# Editing a minibinder against an SMI1/KNR4 family protein

The target was an SMI1/KNR4 family protein from Capnocytophaga canimorsus.

Target sequence: MVVFINQSKSLETKDILEIEQKLSVEIPKYLKEFYLFTNGGEIKDDKCIFIDKNGNDYNIKTFLPMKYRRFEDDILFEELTIHFISKKLLQSNFLVFAIDWGGFPFCYNVDDDAIYFYDLDIGNVLFLANSIREFLMNITTEEEAF

Starting minibinder: QEAPFDELLEAFRELKDSRLDATEFARQRRYLRHEFKEAAREYGFTRGQVERIEAIQEPAFKRFFRLVRQEVEEEQ

This is the structural model for those sequences.
């Protein structure tokens, strides 16, 4: 069972509206519901691996909070989203909701509701899942040995 | 021989003190983490060796956040 820890202050619907205005995009229903449930955080035990349909694994470090920082140096969902768009690394239809241990972003595409990983080494997005629900369902929390 | 561990430890230390921008820092950090995972399995790093490298990774990861915020603020 997936349990989130280190989440930020809970959001209200009005807070998400503020973020939509900053990003000039409507945040899709299921992503909005996710953030109202948990404003960012990490999956307990820090052994969070998404496995795609080809068997490639992706370590997830943290889910980025909206509006409220968890600690002084924290980065927000809207800040990293703006960063990648302003750097012309992502098109404006992508929202960055999580990152791996290097800082590579997991992205929500508002045009198709699918989940992508932006691979900075390739310079393009890689398809991961058809929905945020599918993405979360394919995260393993089992311990992996080094 | 502990050369693979010592090389990785030094690489993480050099990255932590580097002058890279946020994008290049992220690329190098992901590369080193992948190398660490592979070497730890291949050479059988001890728990103590793993803990030493992990102790450097968290401060370096928070540095990525500071680099991004600094770059965003400079663009404003």
């Amino acid at each position: 069972m997936v349990v989130f820890i280190n989440q930020s202050k809970s959001l209200e619907t009005k807070d998400i509206l503020e973020i939509e205005q900053k990003l000039s995009v409507e945040i899709p229903k299921y992503l909005k519901e996710f953030y109202l449930f948990t404003n960012g955080g990490e999956i307990k035990d820090d052994k969070c691996i998404f496995i795609d349909k080809n068997g490639n694994d992706y370590n997830i470090k943290t889910f980025l909070p909206m509006k409220y920082r968890r600690f002084e140096d924290d980065i927000l969902f809207e800040e990293l989203t703006i960063h990648f768009i302003s750097k012309k690394l992502l098109q404006s239809n992508f929202l960055v909701f999580a990152i791996d241990w290097g800082g590579f972003p997991f992205c929500y595409n508002v045009d198709d509701d699918a989940i992508y990983f932006y691979d900075l080494d390739i310079g393009n997005v890689l398809f991961l899942a058809n929905s945020i629900r599918e993405f979360l369902m394919n995260i393993t929390t089992e311990e992996e040995a080094f | 021989q502990e050369a693979p561990f010592d090389e990785l430890l030094e690489a993480f230390r050099e990255l932590k003190d580097s002058r890279l921008d946020a994008t290049e820092f992220a690329r190098q950090r992901r590369y080193l983490r992948h190398e660490f995972k592979e070497a730890a399995r291949e050479y059988g790093f001890t728990r103590g060796q793993v803990e030493r490298i992990e102790a450097i990774q968290e401060p370096a990861f928070k540095r990525f956040f500071r680099l991004v915020r600094q770059e965003v603020e400079e663009e404003q």

All structures and outcomes here were computed, and none was measured in a lab.

## Mutant 1: F61I/E71N

In the binder's third helix, Phe61 lay against the target's Lys61, Ile99 and Trp101, while Glu71 touched target His83 and formed a salt bridge with Lys87. The computed result for F61I/E71N was weaker binding than the starting design.

No reliable pose emerged. Losing the charge pair or the aromatic ring could have been responsible.

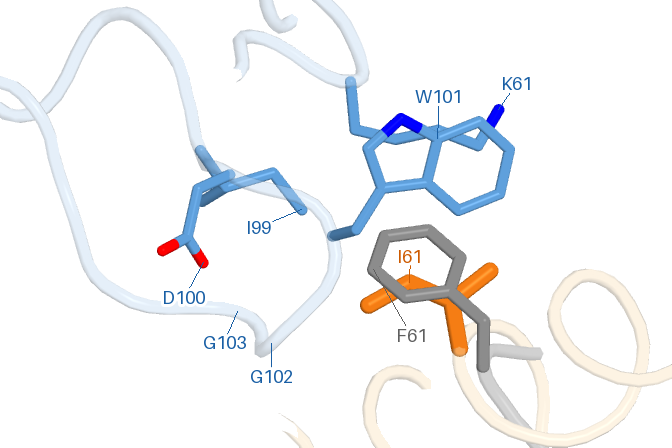
F61I near target Lys61, Ile99 and Trp101, with the old side chain gray, the new one orange and target residues blue. Only one of the repeated predictions is pictured each time, with dashes for its possible hydrogen bonds; the discussion ignores those that don't recur across predictions.

## Mutant 2: F36V/F65N

Binder Phe36, in the second helix, rested on target Phe146. Binder Phe65, in the third, touched the target's Phe71, Asp73, Asp74, Ile75 and Ile99. What F36V/F65N produced was weaker predicted binding, so the starting design stayed.

The new contacts were uncertain. Both edits removed an aromatic ring, and their effects could not be separated.

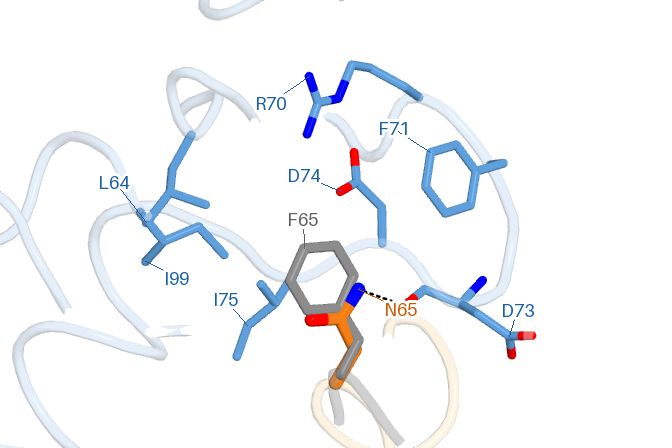
F65N with target Phe71, Asp73, Asp74, Ile75 and Ile99.

## Mutant 3: R27K/F65N

The same replacement of Phe65, beside the target's acidic loop, now came with an edit to second-helix Arg27, which touched target Phe104 and Leu120 and paired with Asp121. R27K/F65N was predicted to be a better binder and became the best design so far.

Lys27 kept the packing but lost the salt bridge. Asn65 hydrogen-bonded to the backbone of target Asp73 and touched Ile75. Binder Lys62 also reached target Asp73, and binder Arg69 bonded to the backbone of target Asp74, while Phe61 left target Trp101. A small neutral amide may suit this loop, which would point to F36V as the previous mutant's problem, though none of these edits was tested alone.

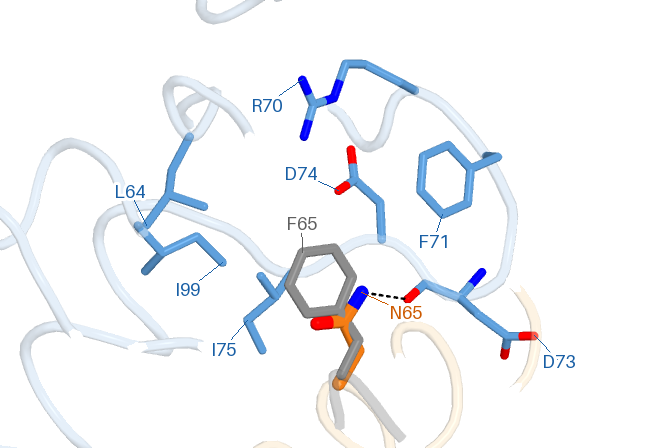
F65N beside the target loop containing Phe71, Asp73, Asp74 and Ile75.

## Mutant 4: N65D

Binder Asn65, with its backbone hydrogen bond to target Asp73 and its contact with Ile75, became aspartate. In the prediction, N65D fell far short of the best design so far.

The binder could not be placed with confidence. Aspartate is about the size of asparagine, but its side chain cannot donate that hydrogen bond, and its charge was probably repelled by target Asp73 and Asp74.

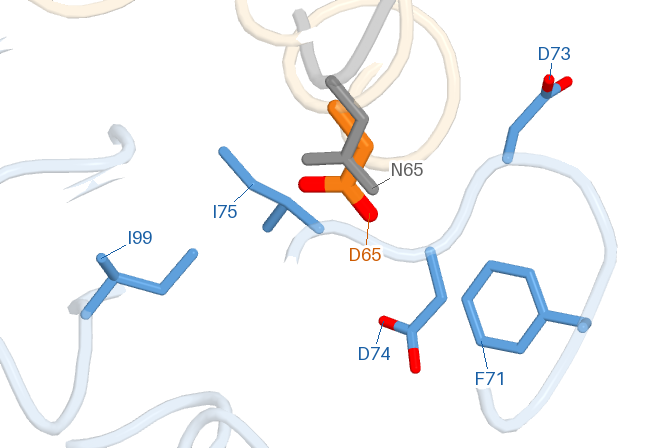
N65D with target Asp73, Asp74 and Ile75.

## Mutant 5: K27Y/E58A

Binder Lys27 lay on target Phe104 and Leu120, while third-helix Glu58 only grazed target Lys61. The predicted effect of K27Y/E58A on binding was strongly unfavorable.

There was no dependable structure to inspect. Tyrosine may have fitted poorly where a flexible chain had been, and alanine removed a charge complementary to target Lys61.

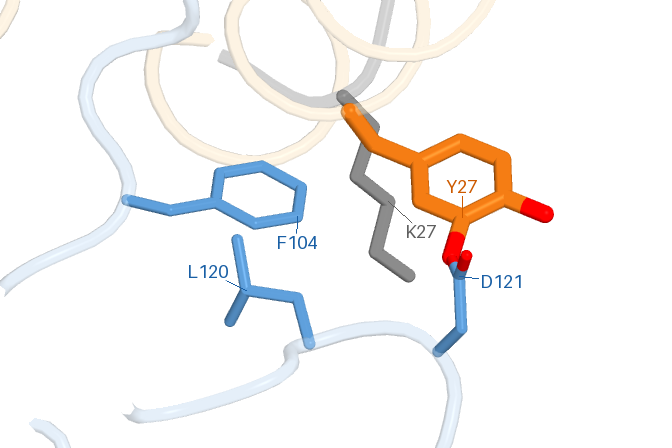
K27Y with target Phe104, Leu120 and Asp121.

## Mutant 6: A40H/E54F

The binder's second-helix Ala40 brushed target Ala145, and its third-helix Glu54 sat near the like charge of target Glu144. Binding computed for A40H/E54F was much weaker.

The pose was unresolved. Two larger side chains may have crowded the target's C-terminal end, outweighing any relief from repulsion.

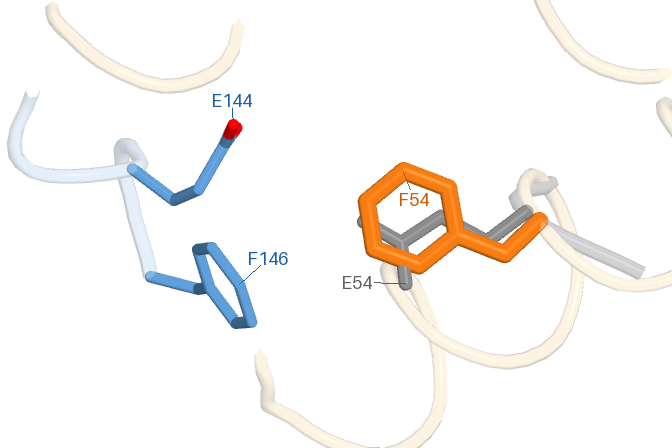
E54F laid onto the earlier design's pose, with target Glu144 and Phe146.

## Mutant 7: R69N

Binder Arg69, in the third helix, touched the target's Ile75 and its like-charged Arg69, and hydrogen-bonded to the backbone of target Glu72 and Asp74. R69N produced weaker modelled binding.

No trustworthy contacts came out. Asparagine was probably too short to keep both backbone bonds, which seemed to be worth more than the repulsion cost.

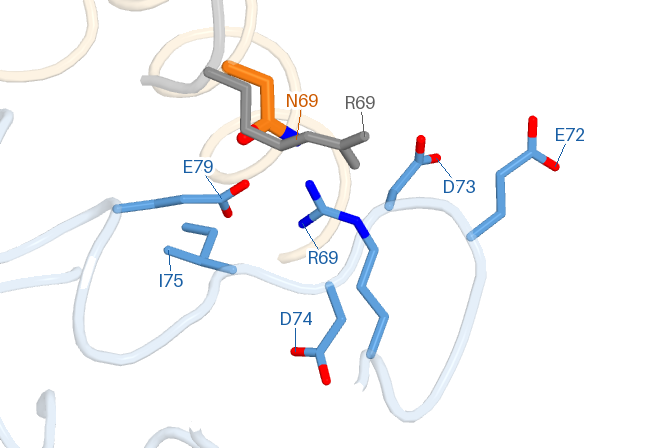
Binder R69N facing target Arg69, Glu72, Asp74 and Ile75.

## Mutant 8: T23S/E54R

Second-helix Thr23 made only glancing contact with target His83, Lys87, Leu89 and Leu120, and binder Glu54 still faced target Glu144. T23S/E54R was expected to be a far worse binder.

Reversing a charge next to a glutamate looks helpful on paper. The mutant had no reliable pose, and the earlier contacts did not explain the loss.

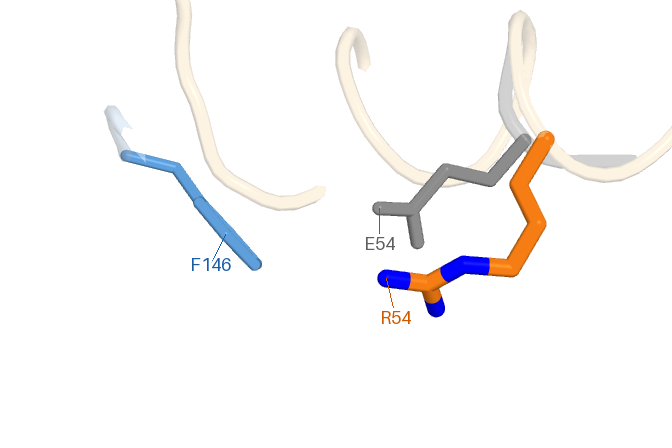
E54R overlaid on the earlier design's pose, near target Phe146.

## Mutant 9: F64L/R66H

In the binder's third helix, Phe64 covered target Gly103 and Arg66 formed a salt bridge with target Asp73. Against the best design so far, F64L/R66H was predicted to underperform by a wide margin.

Its placement was uncertain. Glycine leaves backbone exposed for a flat ring to cover, which leucine may do less well, and the shorter, mostly neutral histidine would hardly replace the salt bridge.

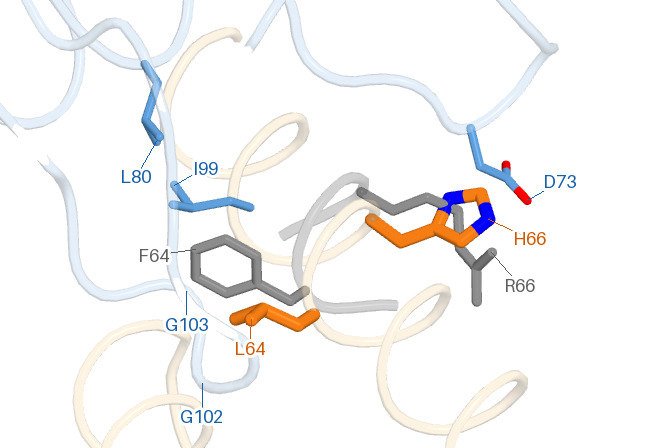
F64L and R66H with target Asp73, Leu80 and Gly103.

## Mutant 10: A26E/K27R

Second-helix Ala26 sat against target Phe104, and its neighbor Lys27 touched target Phe104 and Leu120. The modelled effect of A26E/K27R on binding was very unfavorable.

No convincing complex formed. Arginine had fitted at position 27 in the starting design, so a charged glutamate against the aromatic ring was the likelier culprit, although it was not isolated.

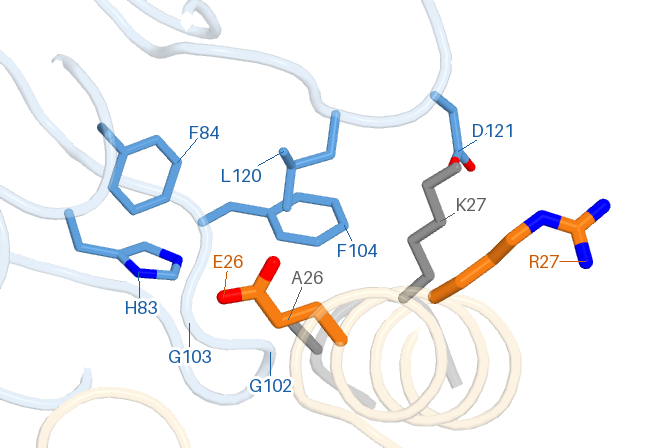
A26E and K27R with target Phe104, Leu120 and Asp121.

## Mutant 11: K27F

This single edit replaced binder Lys27, which lay across target Phe104 and Leu120. The computation for K27F gave weaker binding.

The ring's position could not be established. Despite those hydrophobic neighbors, the site may prefer a flexible chain with a positive tip near target Asp121, which would also fit the tyrosine mutant.

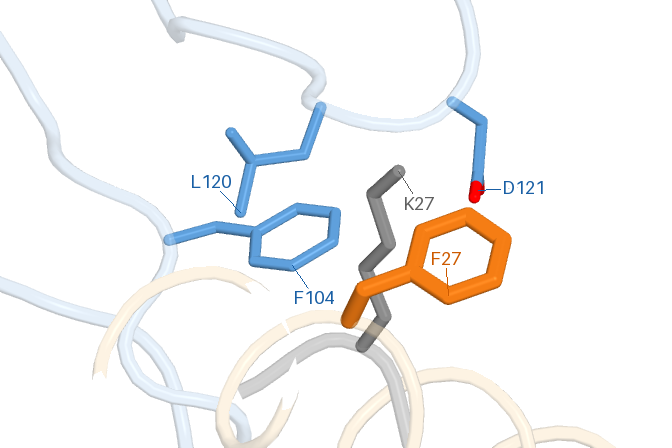
K27F beside target Phe104, Leu120 and Asp121.

## Mutant 12: A26Y/V68L

Binder Ala26 touched target Phe104, and third-helix Val68 nestled among target Ile75, Leu80 and His83. What A26Y/V68L produced was much weaker predicted binding.

The new geometry was unclear. Both edits added bulk at positions that were already in contact, so crowding at either was plausible.

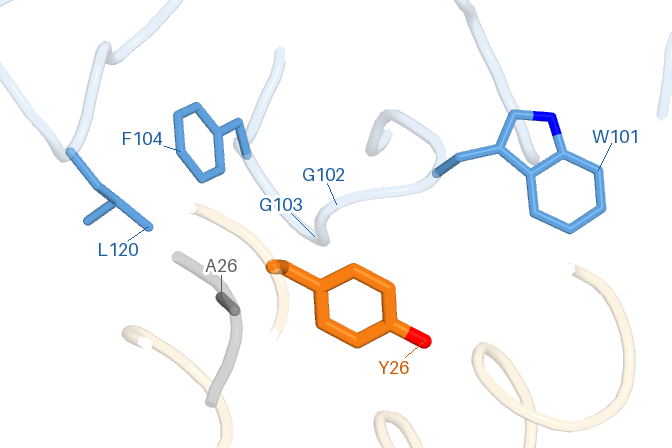
A26Y with target Trp101, Phe104 and Leu120.

## Mutant 13: V50K/N65Y

Third-helix Val50 leaned on target Phe146, while binder Asn65 held the backbone of target Asp73 and touched Ile75. V50K/N65Y was predicted to be a worse binder.

No pose was dependable. Lysine put a charge at a hydrophobic contact, and tyrosine probably could not reproduce the amide's hydrogen bond. Either could have mattered.

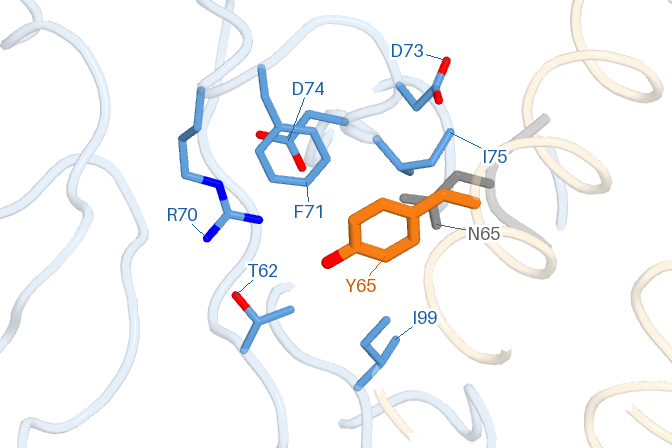
N65Y with target Phe71, Asp73, Asp74 and Ile75.

## Mutant 14: E54L/N65R

Binder Glu54 lay close to target Glu144, and binder Asn65 contacted target Asp73 and Ile75. In computed binding, E54L/N65R trailed the best design so far by a long way.

The interface was unresolved. Arginine complements the loop's charge but may have been too long for the site. This was also the third large loss involving position 54, though always with a second edit.

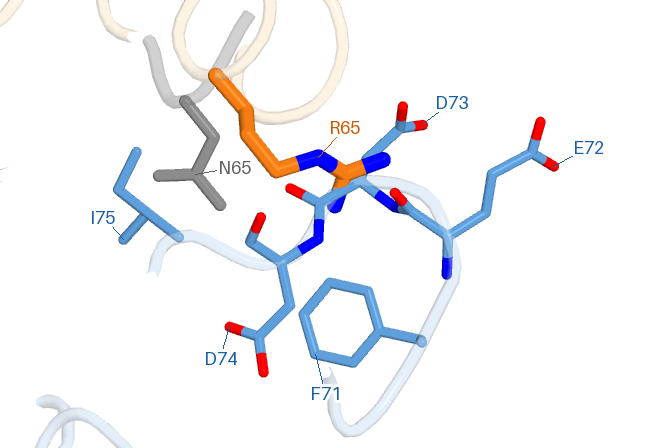
N65R placed on the earlier design's pose, with target Glu72, Asp73 and Asp74.

## Mutant 15: A22R/R33K

In the binder's second helix, Ala22 just reached target His83, while Arg33 lay on target Trp101 and paired with Glu144. The expected effect of A22R/R33K on binding was unfavorable.

The new contacts could not be trusted. Lysine lacks the flat guanidinium group that stacks well on tryptophan, and an arginine at position 22 may have been too bulky.

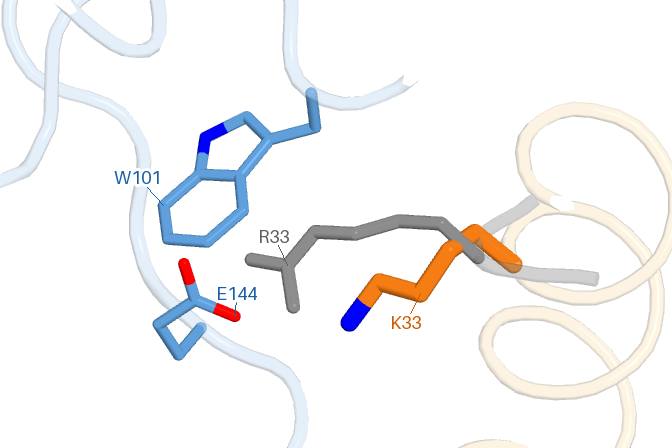
R33K superimposed on the earlier design's pose, with target Trp101 and Glu144.

## Mutant 16: K62R/V72L

In the binder's third helix, Lys62 touched target Asp73 and Val72 touched target His83. Binding computed for K62R/V72L was much tighter, and both edits joined R27K/F65N in the best design so far.

Arg62 contacted target Phe71 as well as Asp73, and Leu72 spread across Glu79, Ile82 and His83 on a target helix. Binder Gln57, Phe61 and Phe64 gained contacts with target Trp101, Thr62 and Leu80, respectively. Both edits kept their chemical class while extending their reach, which probably improved the fit, but neither could be credited alone.

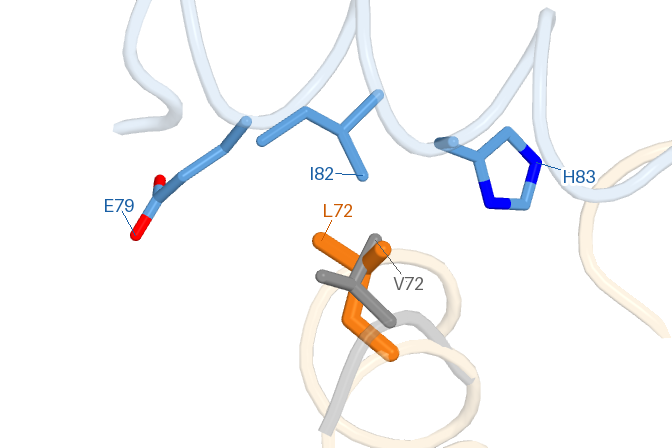
V72L with target Glu79, Ile82 and His83.

## Mutant 17: F61I

Binder Phe61 now rested against target Lys61, Thr62 and Ile99. F61I on its own produced tighter predicted binding and was carried forward.

Ile61 touched only target Ile99. Binder Asn65 gained a contact with target Asp74, while binder Lys37 lost its salt bridge to target Glu144. The smaller side chain may have let the helix settle against the acidic loop. The first mutant's loss could therefore have come from E71N, or from the different surrounding sequence.

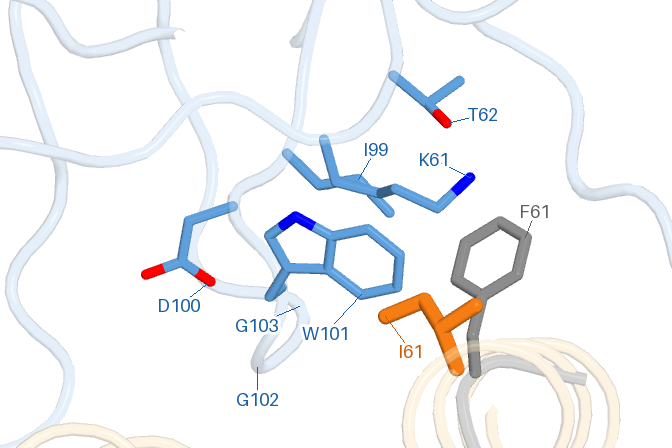
F61I with target Lys61, Thr62 and Ile99.

## Mutant 18: R33F/R62K

Binder Arg33 lay on target Trp101, and binder Arg62 touched target Phe71 and Asp73. R33F/R62K was predicted to underperform the best design so far and was dropped.

Phe33 and Lys62 kept the same partners. Binder Ile61 shifted from target Ile99 to Trp101, and binder Lys37 picked up target Phe146. These contacts did not clearly explain the loss, though arginine may suit both sites, where aromatic and acidic residues lie close together.

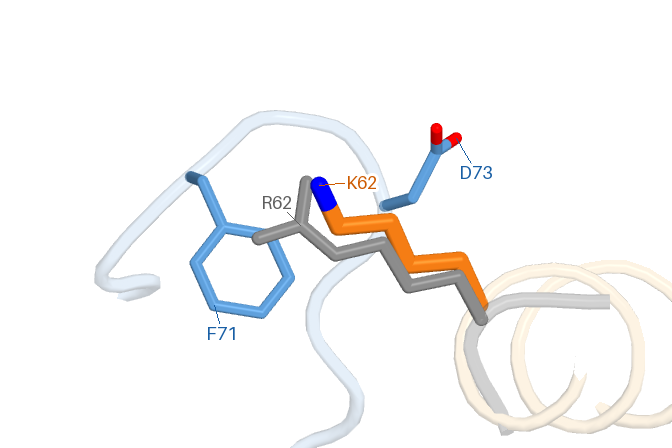
R62K with target Phe71 and Asp73.

## The final design and what the target wants

The best design overall was mutant 17, carrying R27K/F61I/K62R/F65N/V72L, and its predicted binding was far better than that of the starting design.

Final sequence: QEAPFDELLEAFRELKDSRLDATEFAKQRRYLRHEFKEAAREYGFTRGQVERIEAIQEPAIRRFNRLVRQELEEEQ

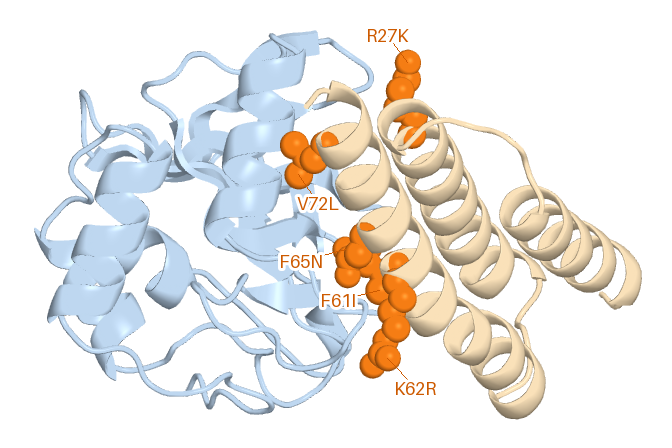
The whole final complex, with the target pale blue, the binder pale orange and the side chains that differ from the start as orange spheres.

Along the target's acidic loop, the predictions favored hydrogen-bond donors from the binder's third helix. Single edits supported a neutral Asn65 and a long Arg69, both bonded to target backbone, while binder Arg62 and Arg66 met target Asp73. Nearby, the favored design was hydrophobic, with Ile61 on target Ile99, Phe64 over target Gly103 and Leu80, and Val68 and Leu72 around target His83. Binder Glu71 and Glu75 paired with target Lys87.

On the second helix, the predictions favored a small Ala26 against target Phe104, a flexible Lys27 by target Leu120 and Asp121, and Arg33 on target Trp101. Binder Arg29 and Arg30 also held this region but were never edited. Binder Phe36 and Val50 supplied nonpolar cover for target Phe146.

The clearest things to avoid were an acid at binder position 65, a shortened side chain at 69 and an aromatic ring at 27. Bulk at 26 and replacements of Glu54 also fared badly in the predictions, but only in paired edits, so those warnings are less certain.